Biochemist: Here are the two sequences.

The target, a dienelactone hydrolase domain-containing protein from Bacteroidota: MQLANKLLHNLMEQYPVQKKRVYVAGLSMGGMGTFELVARNPKLFAAAIPICGGGDVATASKLKKPKWWVFHGAKDNVVPPVYSQEMVAALQAAKASVKFTLYPEANHNSWDPAFAEPTLLSWLFAQKK

The starting minibinder: QEERERPVLIVIEAEPEGGRPFGGFRLQLSVFRISDDEADDEEAKERLNRRLRRRAREPIPSPFGPSRDDDDDELRFRFREQ

Folding the sequences together gives this model.
Amino acid sequence: MQLANKLLHNLMEQYPVQKKRVYVAGLSMGGMGTFELVARNPKLFAAAIPICGGGDVATASKLKKPKWWVFHGAKDNVVPPVYSQEMVAALQAAKASVKFTLYPEANHNSWDPAFAEPTLLSWLFAQKK
Amino acid sequence: QEERERPVLIVIEAEPEGGRPFGGFRLQLSVFRISDDEADDEEAKERLNRRLRRRAREPIPSPFGPSRDDDDDELRFRFREQ
Repeated sequence: MQLANKLLHNLMEQYPVQKKRVYVAGLSMGGMGTFELVARNPKLFAAAIPICGGGDVATASKLKKPKWWVFHGAKDNVVPPVYSQEMVAALQAAKASVKFTLYPEANHNSWDPAFAEPTLLSWLFAQKK
Repeated sequence: QEERERPVLIVIEAEPEGGRPFGGFRLQLSVFRISDDEADDEEAKERLNRRLRRRAREPIPSPFGPSRDDDDDELRFRFREQ
């Protein structure tokens, strides 16, 4: 994540960005990267969408600024849903704003129903820090 | 030319590289600069949603390196991480 973090900061300098409306999403290992990138930049993001991922529950104090919408498949045996469930519980304990959607019939493909949610992008683009 | 400030969505995708436990991973960052249409218009949001779903289905290409899409509204960067 060091290179990804450096690139993000370079892009923020090169392009005219609404600093209150920066968002991050990711799936699988990128879902884990979503949690890590927010932890490395605790004040940067207004909202985050980790899908079929997980993270380090000890970082929860660094994850409180963005609004979270977390997605996972209940039948995911590649990345078990407990990894998202643990992060959601840690975010809730830290008083973060978090929504969690667990798809009862999805496996390691929860990005398909997540991006099919009719309100996902409307929710996302409404978030401002 | 100077343009309006826009919202930004960063989408992270990663795949393990090689069969070794210490091989690292291939990373793709897709940076979407959000237009007013995409923020306010349901059909524009549906078009963006279809692009996001399409990207999620595609494997991260090899060879690696930074690249840009033809569209100014989407920048893609590929690299290796440890």

Where do they meet?

Structural biologist: Binder strand 1 pairs with the target strand around Tyr23 and Ala25. Binder helix 2 lies against target Phe115, Leu121 and Phe125, while strands 2 and 4 cover the target's N-terminal helix. Every structure and binding outcome here comes from computation, with no experimental measurement behind it.

Biochemist: What happens with Ala14→Ser/Leu29→Tyr in the binder?

Structural biologist: Predicted binding is essentially unchanged. Position 14 still meets target Met29 and position 29 target Ala4, so both seem to tolerate a hydroxyl-bearing replacement. The starting design remains the running best.

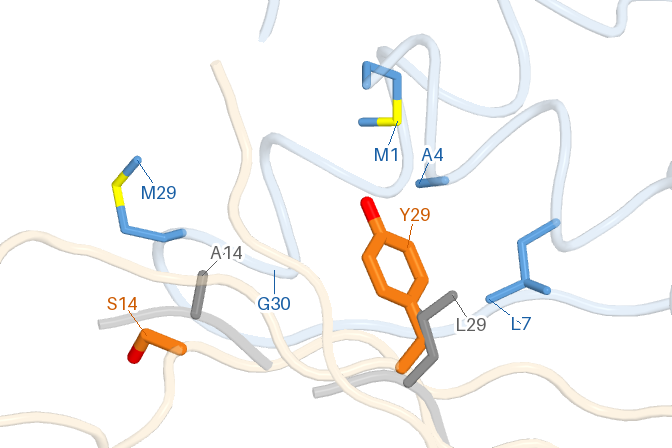
Ala14→Ser/Leu29→Tyr near target Met29 and Ala4, with old side chains gray, new ones orange and target residues blue. In every panel, a dashed line is a polar contact in that particular model; the description keeps to bonds found in a majority of the models.

Biochemist: And Glu5→Gln/Arg6→Trp/Ile10→Gln/Arg53→Tyr?

Structural biologist: The modelled interface deteriorates sharply. Gln10 keeps strand 1's backbone hydrogen bonds but loses target Leu8, and nearby Ile12 loses target Gly33 and Leu37. Trp6 and Tyr53 add contacts, so a polar amide in a hydrophobic spot is my suspect, though it isn't isolated.

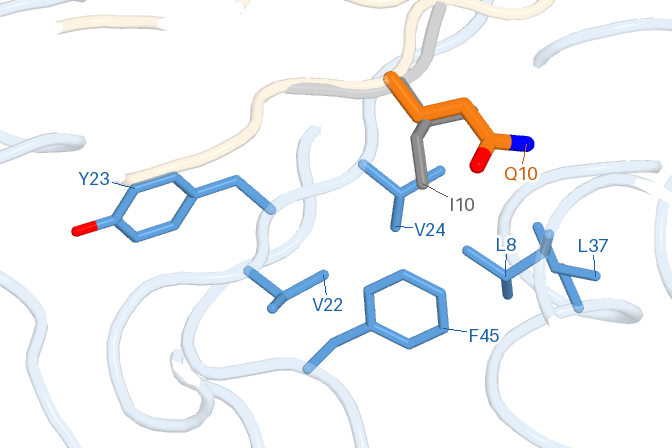
Ile10→Gln with target Leu8, Tyr23, Val24 and Leu37.

Biochemist: What about Glu5→Ala/Arg6→Lys?

Structural biologist: Predicted binding holds steady. These loop residues keep their hydrogen bonds to target Pro16 and Gln18, which use the binder's backbone and so need no particular side chain.

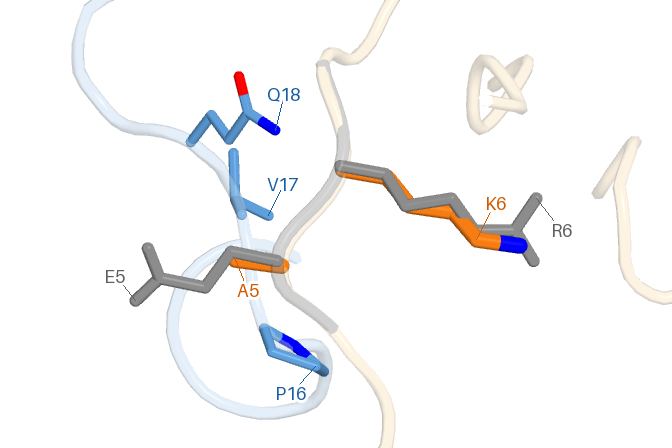
Glu5→Ala/Arg6→Lys beside target Pro16, Val17 and Gln18.

Biochemist: And Arg4→Lys/Glu5→Pro?

Structural biologist: The modelled interface is about as good as before. Position 4 only grazes target Pro16 either way, and Pro5 preserves the glutamate's contacts.

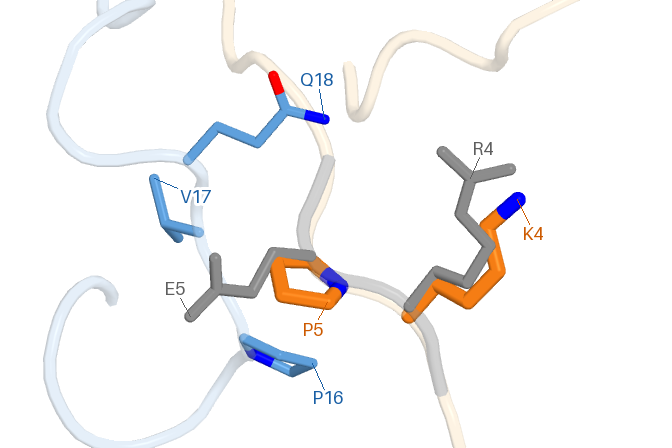
Arg4→Lys/Glu5→Pro beside target Pro16, Val17 and Gln18.

Biochemist: How does Pro7→Asp/Ala39→Lys fare?

Structural biologist: It makes no real difference to predicted binding. Loop residue Asp7 gains a salt bridge to target Arg21 but gives up target Gln18. Lys39, in helix 1, reaches target Phe125 while placing a positive charge near that same arginine. Gains and losses may cancel.

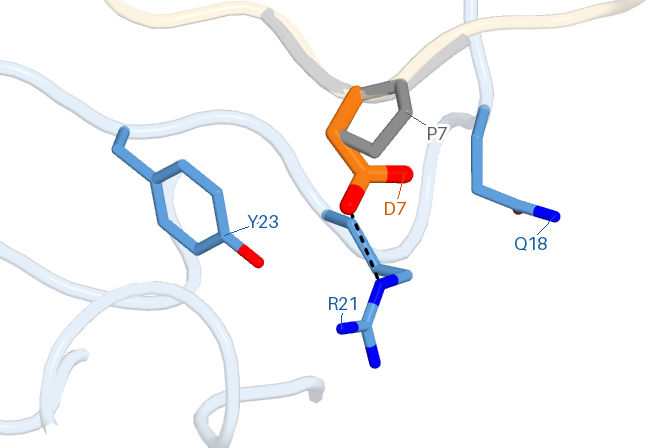
Pro7→Asp with target Gln18, Arg21 and Tyr23.

Biochemist: What about Pro7→Glu/Glu58→Arg/Leu75→Glu/Glu81→Arg?

Structural biologist: This is expected to be a far weaker binder, and it cannot be placed reliably on the target. In strand 4, Leu75 originally rests against target Tyr15, and Glu81 hydrogen-bonds to the backbone at the target's N-terminus. Charging the former or reversing the latter's charge could hurt, but there are no trustworthy new contacts to check.

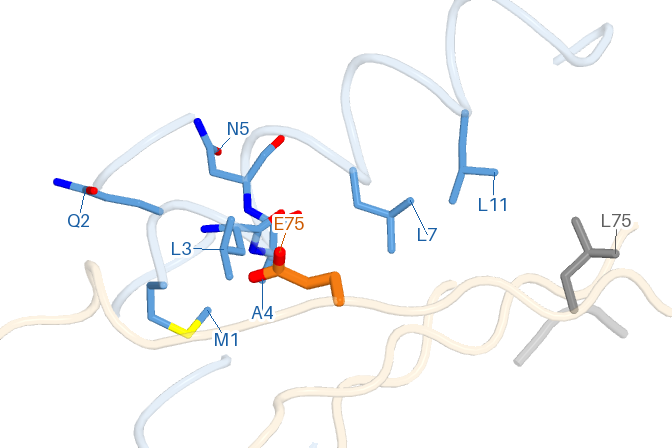
Leu75→Glu, laid onto the earlier design's pose, with target Leu7 and Leu11.

Biochemist: And Leu9→Asn/Phe25→Ile/Lys45→Val/Asn49→Tyr?

Structural biologist: It is predicted to impair binding severely, leaving the binder's placement uncertain. The mutations disturb Leu9 against target Tyr23, Val24 and Leu124, Phe25 against target Met29, and helix 2's hydrogen bonds to target Ser122 and Phe115. Asparagine seems a poor match for Leu9's hydrophobic surroundings, but any of these could contribute.

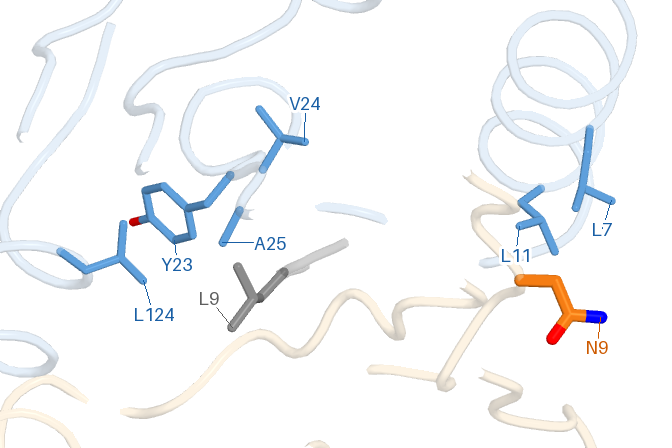
Leu9→Asn, laid onto the earlier design's pose, with target Tyr23, Val24 and Leu124.

Biochemist: What does Glu5→Gly/Arg57→Leu do?

Structural biologist: Predicted binding stays level. Gly5 loses the loop packing but retains its backbone hydrogen bond to target Gln18, suggesting that the side chain is dispensable. Position 57, in helix 2, loses only a marginal contact with target Asp112.

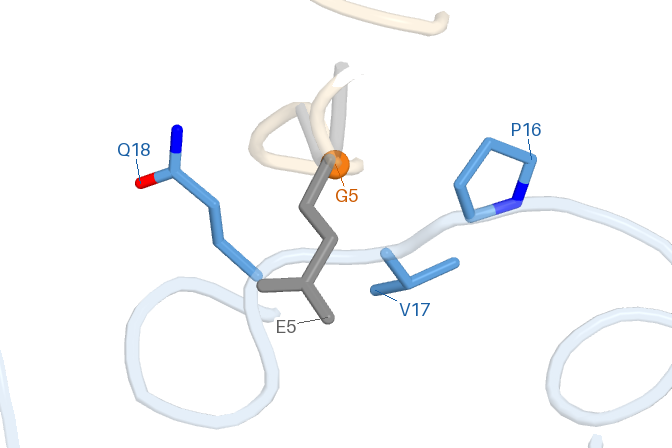
Glu5→Gly beside target Pro16, Val17 and Gln18.

Biochemist: And Glu3→Asn/Asn49→Gln?

Structural biologist: The modelled interface improves, and this variant becomes the running best. In helix 2, Gln49 keeps the hydrogen bond to target Phe115's backbone, adds one to Glu117's, and reaches target Leu120 and Leu121. Binder Arg53 also gains a salt bridge to target Asp112. Position 3 hardly meets the target either way, so glutamine's extra reach is the likelier cause, although the mutations come together.

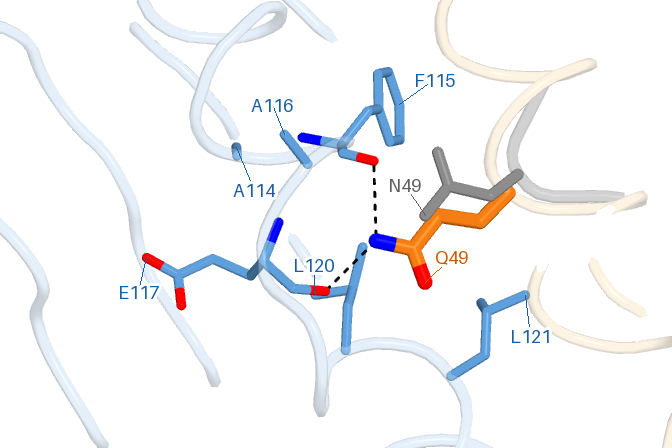
Asn49→Gln with target Phe115, Glu117, Leu120 and Leu121.

Biochemist: On that background, what about Pro7→Tyr/Leu48→Gln/Leu52→Ile/Leu75→Asp?

Structural biologist: A much weaker binder is expected. Tyr7 adds a hydrogen bond to target Arg21 and Ile52 reaches target Leu121. However, Gln48 in helix 2 loses target Phe125 and most of its hold on Leu121, while Asp75 only brushes target Tyr15. Making these leucines polar probably costs more than the additions return.

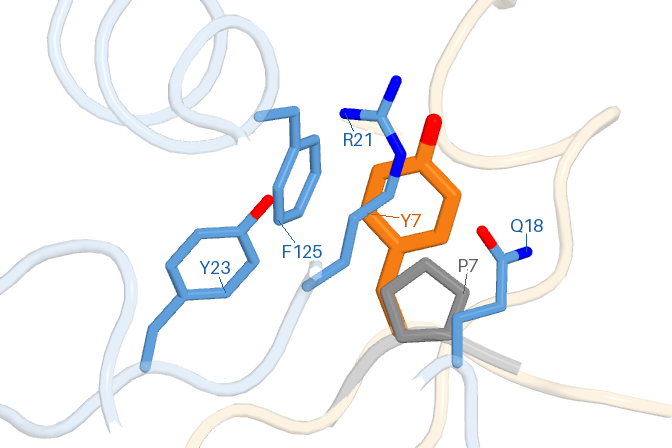
Pro7→Tyr with target Gln18, Arg21, Tyr23 and Phe125.

Biochemist: And Pro7→Ser/Ile34→Val/Arg53→Ile/Phe79→Tyr?

Structural biologist: The modelled interface neither gains nor loses overall. Ile53 gives up the salt bridge to target Asp112 but stays against Phe115 and Ala116. Ser7 hydrogen-bonds to target Arg21, Tyr79 to target Ala4's backbone, and Val34 keeps target Phe125. The salt bridge appears either dispensable or compensated.

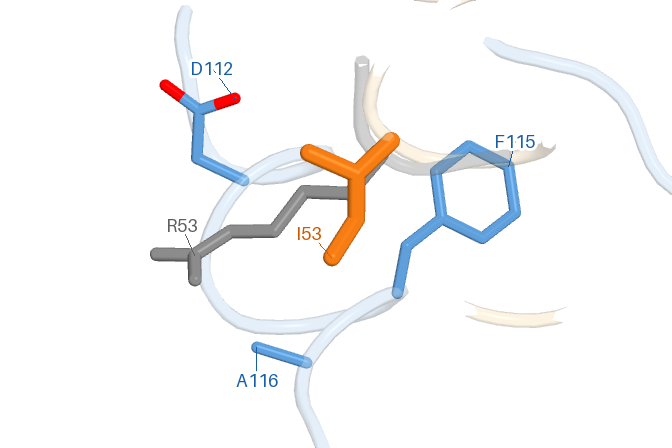
Arg53→Ile with target Asp112, Phe115 and Ala116.

Biochemist: How about Arg4→Phe/Ala14→Leu/Ile34→Phe/Glu81→Gln?

Structural biologist: The variant is predicted to impair binding greatly. The larger side chains at 4, 14 and 34 find no new partners, while Gln81 lets go of the target's N-terminus. A carboxylate suits the free backbone NH groups at a helix start, which may explain why both variants lacking Glu81 do badly, though each carries other mutations.

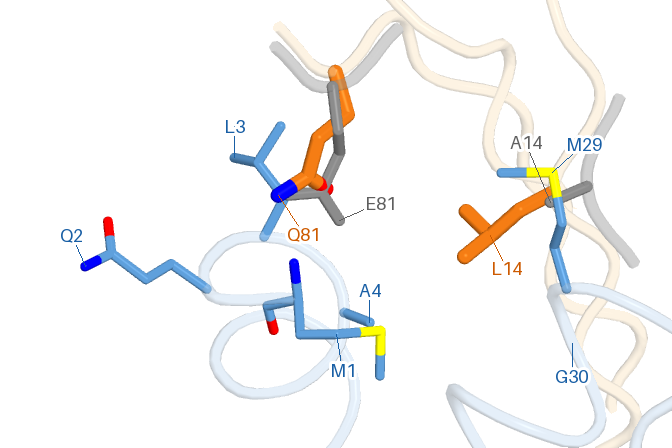
Glu81→Gln and Ala14→Leu with target Met1, Gln2, Leu3 and Met29.

Biochemist: And Ile12→Thr/Leu48→Phe/Ala56→Met/Phe79→Ile?

Structural biologist: Predicted binding is comparable to the running best. In strand 1, Thr12 trades hydrophobic contacts for hydrogen bonds to the backbone of target Leu27 and Gly30. Phe48 keeps target Leu121 and Phe125, Met56 loses target Trp111, and Ile79 adds target Leu7. Positions 48 and 79 seem to accept different hydrophobic shapes.

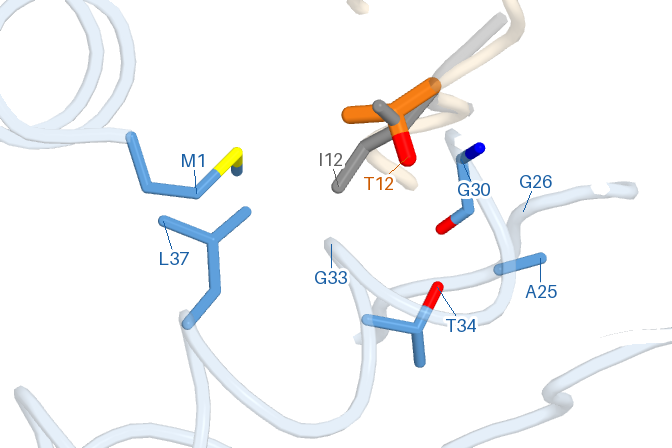
Ile12→Thr with target Ala25, Gly30 and Leu37.

Biochemist: What comes of Glu5→Trp/Glu38→Phe?

Structural biologist: The modelled interface deteriorates substantially. Trp5 keeps the backbone hydrogen bond to target Gln18 but no longer lies against it. Phe38, in helix 1, settles against target Phe125, while binder Lys45 loses that contact and Arg33 loses target Tyr15. The rings may displace useful contacts, but that doesn't fully explain so large a drop.

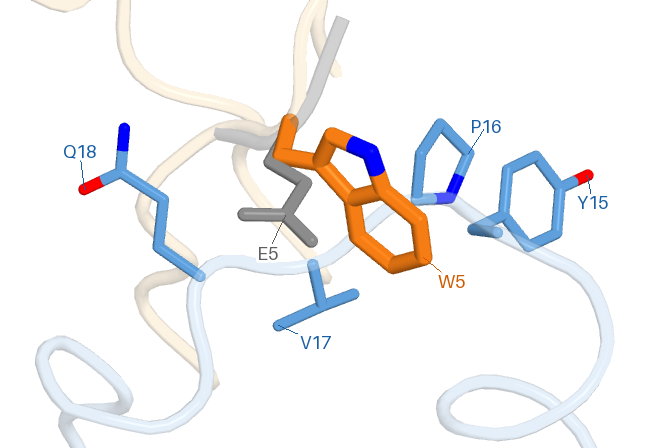
Glu5→Trp beside target Tyr15, Pro16, Val17 and Gln18.

Biochemist: And Glu5→Pro/Val8→Leu/Leu52→Met/Pro66→Val?

Structural biologist: This is expected to be a stronger binder, and it takes over as the running best. In strand 1, Leu8 keeps target Val17 and adds Val22. In helix 2, Met52 keeps target Phe115 and adds Leu121. Binder Asp72 also gains a hydrogen bond to target Tyr15. Pro5 retains the old contacts and Val66 makes no lasting ones, so fuller hydrophobic packing at 8 and 52 is a plausible, unisolated explanation.

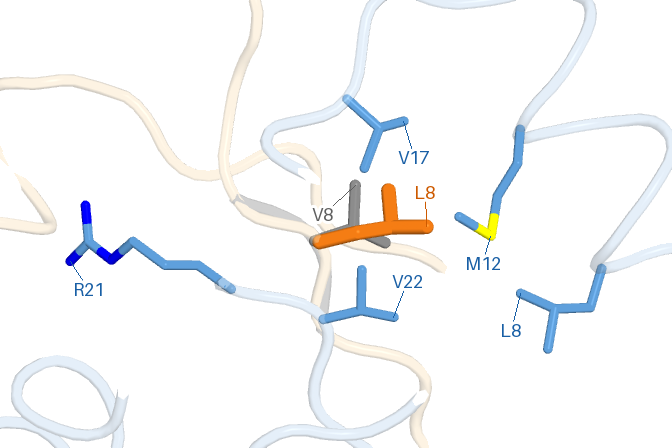
Val8→Leu with target Val17, Arg21 and Val22.

Biochemist: From there, what about Leu8→Phe/Leu9→Tyr/Ala56→Asn/Asp72→Asn?

Structural biologist: It is predicted to impair binding heavily. Phe8 exchanges target Val22 for Met12 and Tyr15, and Tyr9 exchanges target Val24 for Ala25. Asn56 loses target Leu27 and Trp111, and Asn72 loses target Tyr15. The aromatics may fit poorly along the paired strand, but the losses at 56 and 72 could matter as much.

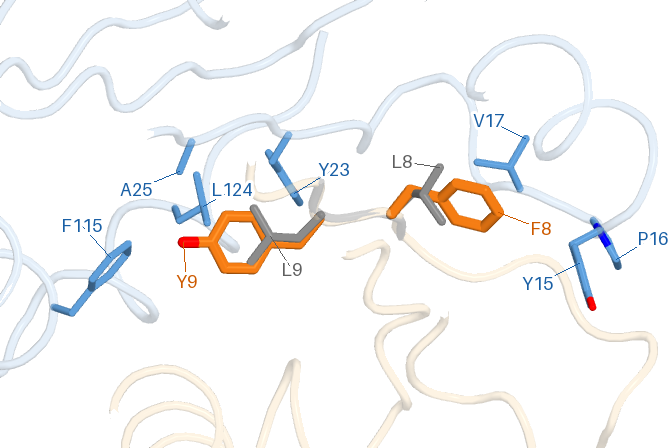
Leu8→Phe/Leu9→Tyr with target Tyr15, Val17, Tyr23, Ala25 and Leu124.

Biochemist: Which design comes out best overall?

Structural biologist: The one carrying Glu3→Asn/Glu5→Pro/Val8→Leu/Asn49→Gln/Leu52→Met/Pro66→Val. Its interface is confidently modelled, and it is expected to be a far stronger binder than the start.

Its sequence: QENRPRPLLIVIEAEPEGGRPFGGFRLQLSVFRISDDEADDEEAKERLQRRMRRRAREPIPSPFGVSRDDDDDELRFRFREQ

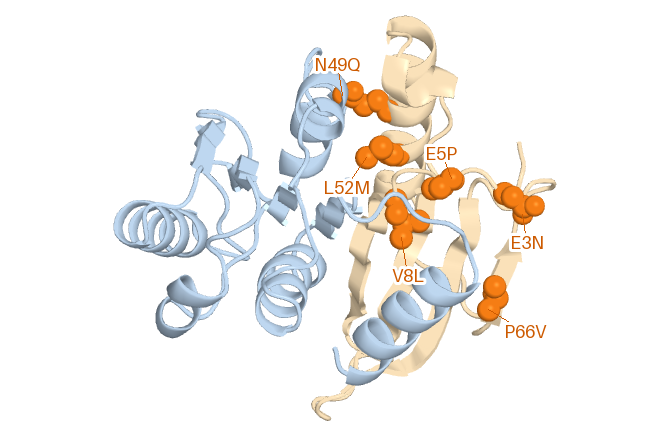
The whole final complex, with the target pale blue, the binder pale orange and side chains that differ from the start as orange spheres.

Biochemist: So what does this target want from a binder?

Structural biologist: The predictions favor a binder strand paired with the target's backbone from Arg21 to Leu27, carrying aliphatic side chains: Leu8, Leu9 and Ile10, with isoleucine or threonine at 12. On helix 2, they favor hydrophobic residues at 48, 52 and 56 against the target surface formed by Leu27, Phe115, Leu121 and Phe125, plus Gln49 reaching the backbone of target Phe115 and Glu117. On strand 4, they favor Leu75 against target Tyr15, a large, mostly hydrophobic side chain at 79, and Glu81 capping the target's N-terminal helix.

They disfavor polar replacements at binder positions 9, 10, 48, 56 and 75, losing Glu81, aromatics at 8 and 9, and added bulk at 5 and 38. Each warning comes from combined mutations, so it marks a risk without establishing a cause.